The target is the Lmo0513 protein from Listeria.

Target sequence: MNNEQNMNQQIALFYFGYKAFTETADLIIAKHSLKRLHHRILFFTARMPGLTINELLTFLEISKQALHQPLAELKERELLTIEQGRRDKRQRCIFLTSAGKELENELGAAQRKQMSEIFTNSADTDGMHFTEVMEGYAKNRPGAAFIKDFKE

Starting nanobody, numbered straight along the chain: QVQLQESGGGLVQAGDSLRLSCAASGRTDSIYSMGWFRQAPGKEREFVAGISLNVDRTHYADFVKGRFTISRDNVKNTVYLQMNSLKPEDTAVYYCAASKYSFIPLSDGLYDYWGQGTQVTVSS

Predicted starting complex, target first:
Amino acid sequence: MNNEQNMNQQIALFYFGYKAFTETADLIIAKHSLKRLHHRILFFTARMPGLTINELLTFLEISKQALHQPLAELKERELLTIEQGRRDKRQRCIFLTSAGKELENELGAAQRKQMSEIFTNSADTDGMHFTEVMEGYAKNRPGAAFIKDFKE
Amino acid sequence: QVQLQESGGGLVQAGDSLRLSCAASGRTDSIYSMGWFRQAPGKEREFVAGISLNVDRTHYADFVKGRFTISRDNVKNTVYLQMNSLKPEDTAVYYCAASKYSFIPLSDGLYDYWGQGTQVTVSS
């Protein structure tokens, strides 16, 4: 079934597929002088309003230092707000503004449209086999346990 | 350790109101959100409403449609579920749950502590 040559082709397709998947959203967010990490912050915050910084870092799998400036830039542009936690005043909890929600929706809509076209032109027309395979890859990532708790 | 104690369940008529209470005790400084779930016989347990204790936000399941309100007592470690305009399909055991997360989990697997449940029965 899977020989070494076939699997090397699949490994390459994983790489090229990811590049194609991100390209449309990257082009849109670049119009706002923002980058892919800003999009990821908007995405997870939209799915889980009120995330703390530490909870967001769980999804992003980056250092707190790497998050600092992109998060500050999004706040400065009024795409998100940060509230101090009531239980622990050291915690910072993140919400999208209306403008942030609108930008996140534009980015997500472009990605969902691209994905829908790919699925429709394949034998996996509803993407359920894609889901099964990707769950196999994702199951041990720190953020994967929360996917079923995403809010729109 | 956190202990949760529900109260306020009972038998009522369609259209009536009930108020459920959940008192939290023990190491309550370790929880950041609380919620209500319900389970009817033969059905999966489902999320009803939740409240973040960390950011004072609430979330409701779609079937609530404005009939239920979750709130908390600022002085006590108690969360309430005000249930108005009750329907026979609201009949279930209602569970209080608490989690360590600042966001409001919808999956029961993300809640660390559970009460024993309180029966709500709505007759037509």
């Amino acid at each position: 079934m899977n020989n070494e040559q076939n699997m090397n082709q699949q490994i390459a397709l994983f790489y090229f597929g990811y590049k194609a998947f991100t390209e449309t959203a990257d082009l849109i967010i670049a119009k706002h002088s923002l980058k892919r990490l800003h999009h990821r912050i908007l995405f997870f915050t939209a799915r889980m309003p009120g995330l703390t910084i530490n909870e967001l870092l769980t999804f992003l799998e980056i250092s707190k230092q790497a998050l600092h400036q992109p998060l500050a830039e999004l706040k400065e542009r009024e795409l998100l707000t940060i509230e101090q936690g009531r239980r622990d005043k050291r915690q910072r909890c993140i919400f999208l503004t209306s403008a942030g929600k609108e930008l996140e929706n534009e980015l997500g809509a472009a990605q969902r449209k691209q994905m829908s076209e790919i699925f429709t032109n394949s034998a996996d027309t509803d993407g359920m086999h894609f889901t099964e395979v990707m769950e196999g890859y994702a199951k041990n990532r720190p953020g994967a346990a929360f996917i079923k708790d995403f809010k729109e | 350790q956190v202990q949760l104690q529900e109260s306020g369940g009972g038998l009522v008529q369609a259209g009536d109101s009930l108020r459920l209470s959940c008192a939290a005790s023990g190491r309550t400084d370790s929880i950041y959100s609380m919620g209500w779930f319900r389970q009817a016989p033969g059905k999966e347990r489902e999320f009803v409403a939740g409240i973040s204790l960390n950011v004072d936000r609430t979330h409701y399941a779609d079937f609530v449609k404005g009939r239920f309100t979750i709130s908390r007592d600022n002085v006590k470690n108690t969360v309430y579920l005000q249930m108005n305009s009750l329907k026979p399909e609201d009949t279930a055991v209602y569970y209080c749950a608490a989690s360590k997360y600042s966001f409001i989990p919808l999956s029961d697997g993300l809640y660390d502590y559970w009460g024993q449940g309180t029966q709500v029965t709505v007759s037509s």

Every structure and every effect on binding described here is a computed prediction rather than a measurement.

## Mutant 1: position 104

We begin in the binder's CDR3, with I to V at position 104. The isoleucine makes a backbone hydrogen bond to the target's K151. Assuming the binder acquires this change, the complex is predicted to be less stable.

Valine, one carbon shorter, keeps that same bond, so the contacts don't explain the loss. We keep the starting design.

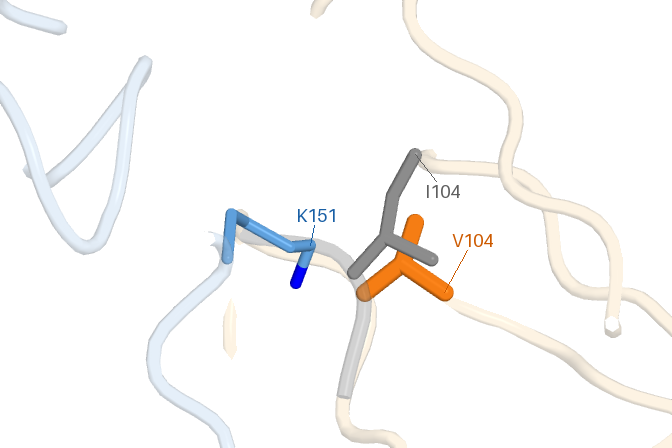
I to V at position 104, beside the target's K151, with the old side chain in gray, the new one in orange and target residues in blue. Here and below, any dashes link polar atoms that lie close in one sampled model; the text follows the consensus of the predictions, so the two can differ.

## Mutant 2: position 106

A little further along CDR3 comes L to F at position 106. The leucine rests against the target's K151, and its backbone hydrogen bonds to the target's D149. Engineered into the best design so far, this change preserves predicted binding.

Phenylalanine holds the backbone bond and spreads over the target's D149, F150 and K151. There seems to be room for a larger nonpolar group, but no reward for it, and leucine stays.

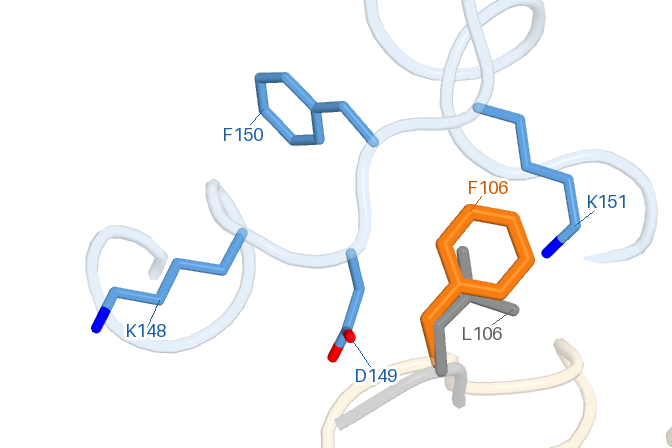
L to F at position 106, with the target's D149, F150 and K151.

## Mutant 3: position 103

Now take F to S at position 103, also in CDR3. This phenylalanine lies against the target's M48, in a loop, and its helical residues E55 and F146. The computed verdict on binding: much worse.

The mutant has no reliable placement on the target, so we can't read off new contacts. Presumably a small polar serine can't replace a ring that bridges these separate stretches of the target. We keep phenylalanine.

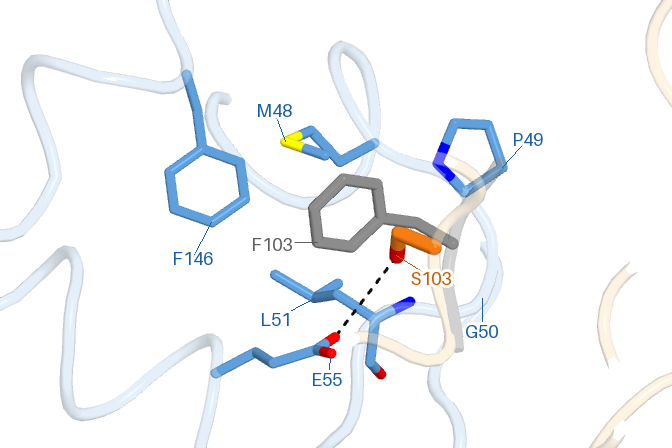
F to S at position 103, among the target's M48, E55 and F146.

## Mutant 4: positions 29, 54 and 103

Here three changes arrive together: D to Y at position 29 in CDR1, N to T at position 54 in CDR2, and F to Y at position 103. The binder's D29 only grazes the target's R87. Its N54 sits against the target's G85 and hydrogen bonds to the backbone of R86 and R87 and to Q91, while its F103 touches the target's M48, E55 and F146. If all three were made, predicted binding would probably be severely compromised.

Again, the binding arrangement is uncertain. Threonine may fail to reproduce asparagine's hydrogen bonds, or an added hydroxyl may fit poorly at 103, but we can't single out any change. None is carried forward.

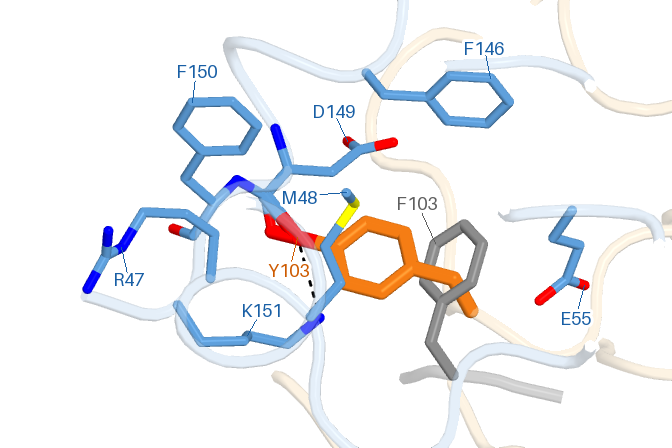
F to Y at position 103, one of this mutant's changes, with the target's M48, E55 and F146.

## Mutant 5: position 101

Next is Y to W at position 101, where a CDR3 tyrosine leans on the target's F146. With this change in the binder, we expect a less stable complex.

The model can't place this mutant with confidence. One possibility is that tryptophan's double ring is too bulky for the space beside that target phenylalanine. Tyrosine remains.

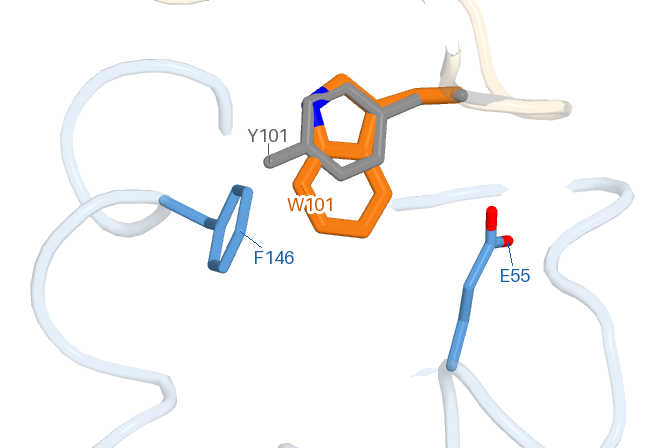
Y to W at position 101, near the target's E55 and F146.

## Mutant 6: position 103

Consider F to P at position 103, replacing the ring that meets the target's M48, E55 and F146. Built into the best design so far, it greatly loosens predicted binding.

No dependable picture of the complex emerges. Proline restricts the backbone, which may add to the trouble, but like serine it also lacks the broad aromatic face. That shared loss is the simplest explanation, and we leave position 103 alone.

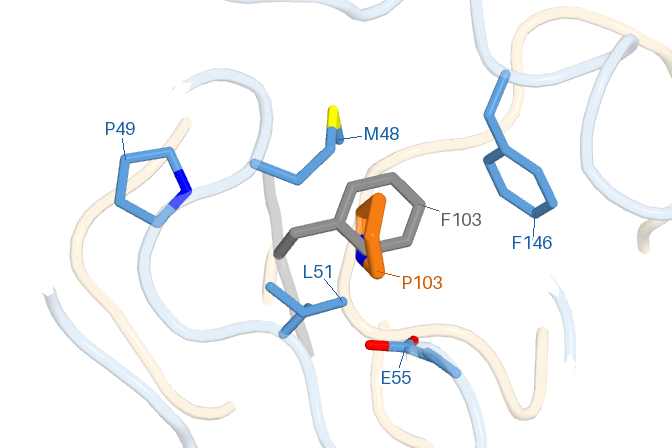
F to P at position 103, with the target's M48, E55 and F146.

## Mutant 7: position 53

Over in CDR2, we have L to S at position 53. The leucine packs against R87 in a target loop. The predicted verdict for binding: sharply worsened.

How this mutant would sit on the target is unclear. Arginine has a hydrocarbon stem beneath its charged tip, and leucine may give it a nonpolar support that serine is too small to supply. Leucine is retained.

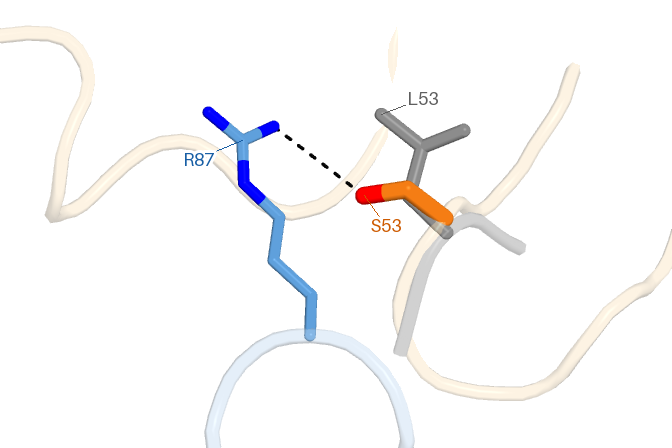
L to S at position 53, next to the target's R87.

## Mutant 8: position 106

Back in CDR3, the change is L to D at position 106. Remember that leucine touches the target's K151 and makes a backbone bond to its D149. If we made this change, modelled binding would probably suffer.

The backbone bond survives, but the packing on K151 goes, and the new negative charge lies close to the target's negative D149. A salt bridge from the binder's R57 to the target's E83 also disappears. Since phenylalanine was tolerated, charge repulsion and lost packing are plausible causes. We stay with leucine.

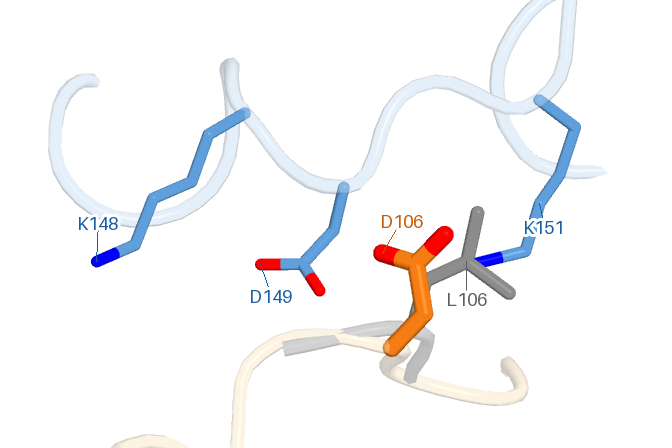
L to D at position 106, with the target's D149 and K151.

## Mutant 9: position 110

Still in CDR3, we try L to N at position 110. This leucine lies against the target's F146 and D149. Assuming the binder takes on this change, the complex is predicted to be more stable.

Asparagine still touches the target's F146, and now hydrogen bonds to its D149 and to the backbone of its A145. An amide is similar in size to leucine but can pair with polar groups, which probably suits this partly polar stretch of helix. This mutant becomes the best design so far.

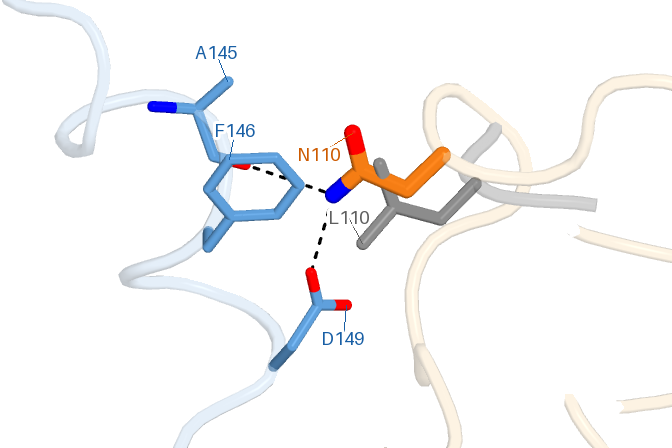
L to N at position 110, beside the target's A145, F146 and D149.

## Mutant 10: position 57

Now comes R to Y at position 57 in CDR2. In the best design so far, this arginine packs against the target's P49, in a loop, and F95, on a strand. Engineered into that design, the change greatly tightens predicted binding.

Tyrosine touches the same partners, so the gain probably lies in how well it fits them: a flat ring suits proline and phenylalanine better than a flexible, charged chain does. Elsewhere, the binder's D56 stops packing on the target's R86, and its framework R72 is no longer close to the like charge of the target's R87. We carry Y57 forward with N110.

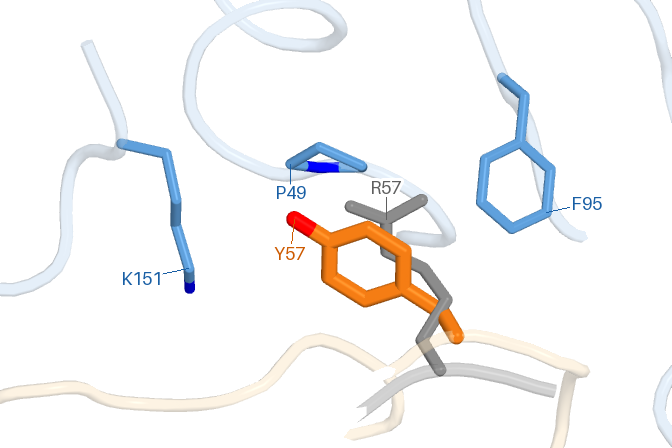
R to Y at position 57, with the target's P49 and F95.

## Mutant 11: position 57

At the same site, take Y to K at position 57, replacing the ring that contacts the target's P49 and F95. The computed binding verdict: much worse.

Lysine reaches F95 but not P49, and the binder's F103 loses a contact with the target's L51. The binder's D56 gains packing and a salt bridge with the target's R86, and its N54 bonds to the backbone of the target's D88. Those additions apparently can't make up for losing the ring, so tyrosine stays.

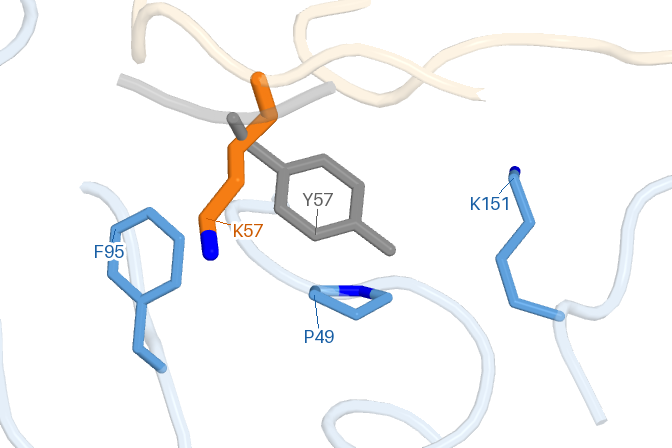
Y to K at position 57, near the target's P49 and F95.

## Mutant 12: position 101

Next we have Y to F at position 101, removing the hydroxyl from the ring that meets the target's F146. If this change were made, predicted binding would probably be about the same.

Phenylalanine keeps that contact, and the binder's N77 picks up a hydrogen bond to the target's R87. The hydroxyl seems dispensable, but with nothing gained overall, we keep tyrosine.

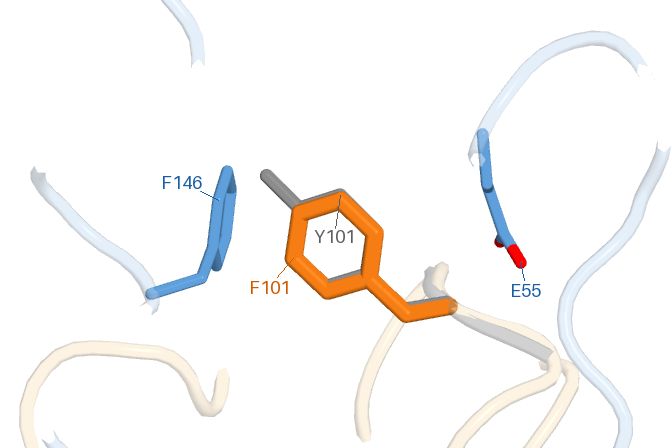
Y to F at position 101, with the target's E55 and F146.

## Mutant 13: position 102

One residue along is S to I at position 102. The serine hydrogen bonds to the backbone of the target's G50, and through its own backbone to the target's E55. Should the binder acquire this change, we expect a far less stable complex.

Isoleucine keeps the E55 bond and packs against the target's T52 and Q91, but has no hydroxyl to offer G50. The binder's F103 also loses touch with the target's L51, while its N54 gains a bond to the backbone of the target's D88. The site probably needs a small hydrogen bonding group more than extra bulk. Serine remains.

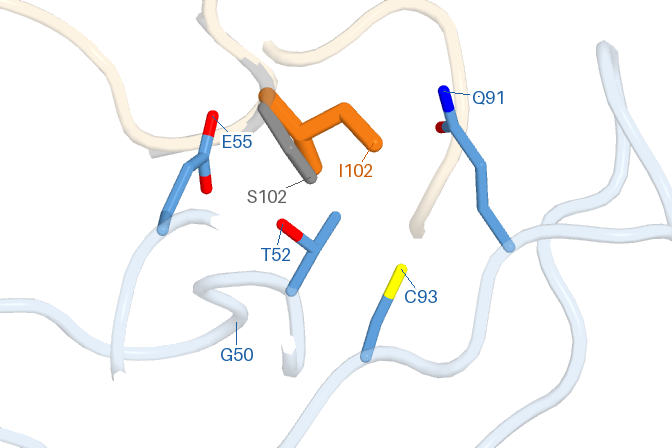
S to I at position 102, among the target's G50, T52, E55 and Q91.

## Mutant 14: positions 99, 104 and 112

This mutant combines three CDR3 changes: S to G at position 99, I to V at position 104, and D to A at position 112. The binder's S99 and D112 make no lasting contact with the target, and its I104 has the backbone bond to the target's K151. Introduced into the best design so far, the set tightens predicted binding.

That bond persists, and neither G99 nor A112 settles against the target, so the contacts leave the gain unexplained. The loop's shape or flexibility may be involved. Valine alone was unfavorable in the starting design, and we can't credit any single change here. All three go forward.

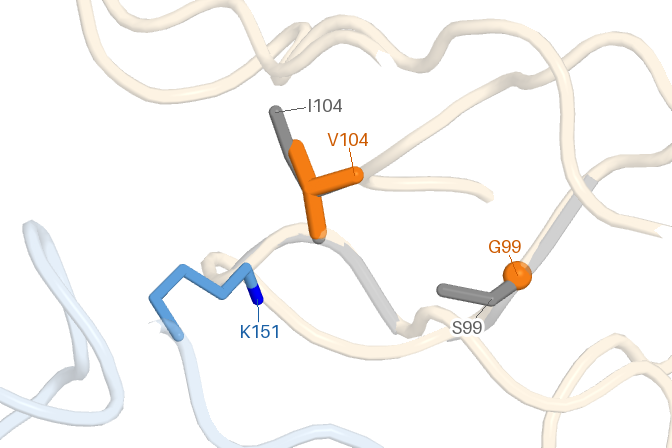
I to V at position 104 and S to G at position 99, with the target's K151.

## Mutant 15: position 101

Now consider Y to V at position 101, where the tyrosine still rests on the target's F146. The predicted binding verdict: steady.

Valine touches the target's E55 as well as F146. The binder's F103 gains a contact with the target's F59, while its S107 loses a hydrogen bond to the target's D149. With phenylalanine and valine tolerated and tryptophan not, this site seems to need modest nonpolar contact rather than a ring. We keep tyrosine.

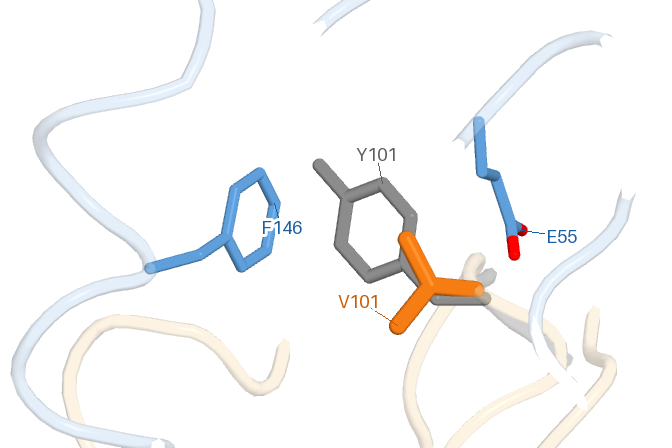
Y to V at position 101, beside the target's E55 and F146.

## Mutant 16: position 57

We turn to Y to R at position 57, putting the original residue in place of the ring on the target's P49 and F95. If this change were made, computed binding would probably be badly compromised.

Arginine keeps F95, loses P49 and forms a salt bridge with the target's E83. The binder's D56 regains packing and a salt bridge with the target's R86, while its R72 again approaches the like charge of the target's R87. As with lysine, added salt bridges seem a poor trade for aromatic packing. Tyrosine stays.

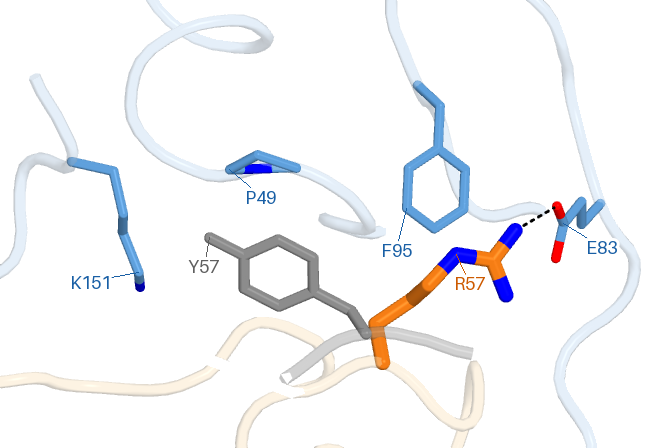
Y to R at position 57, with the target's P49, E83 and F95.

## What this target wants

The best design overall is mutant 14, predicted to bind far better than the start, with a confidently modelled interface. It carries R to Y at position 57, S to G at position 99, I to V at position 104, L to N at position 110 and D to A at position 112.

Final sequence: QVQLQESGGGLVQAGDSLRLSCAASGRTDSIYSMGWFRQAPGKEREFVAGISLNVDYTHYADFVKGRFTISRDNVKNTVYLQMNSLKPEDTAVYYCAAGKYSFVPLSDGNYAYWGQGTQVTVSS

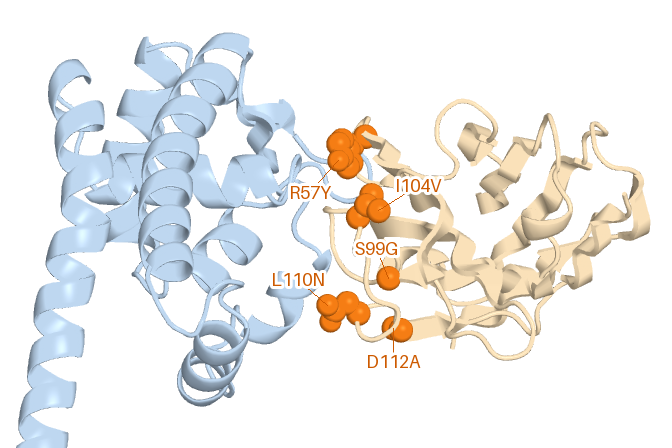
The whole final complex, with the target in pale blue, the binder in pale orange and the side chains that differ from the start as orange spheres.

The predictions favor aromatic rings at two binder positions: Y57 against the target's P49 and F95, and F103 against its M48, E55 and F146. They favor nonpolar support from the binder's L53 for the target's R87, a small hydroxyl at 102 for the target's G50 backbone, and an amide at 110 for its A145 backbone and D149. The binder's N54 keeps its hydrogen bonds to the target's R86, R87 and Q91, though it is never changed alone.

Binder positions 101 and 106 are more forgiving, accepting Y, F or V at the first and L or F at the second. G99, V104 and A112 are supported only as a set. The predictions argue against a positive charge at 57, a negative charge at 106, tryptophan at 101, isoleucine at 102, and giving up the large nonpolar side chain at 53 or 103.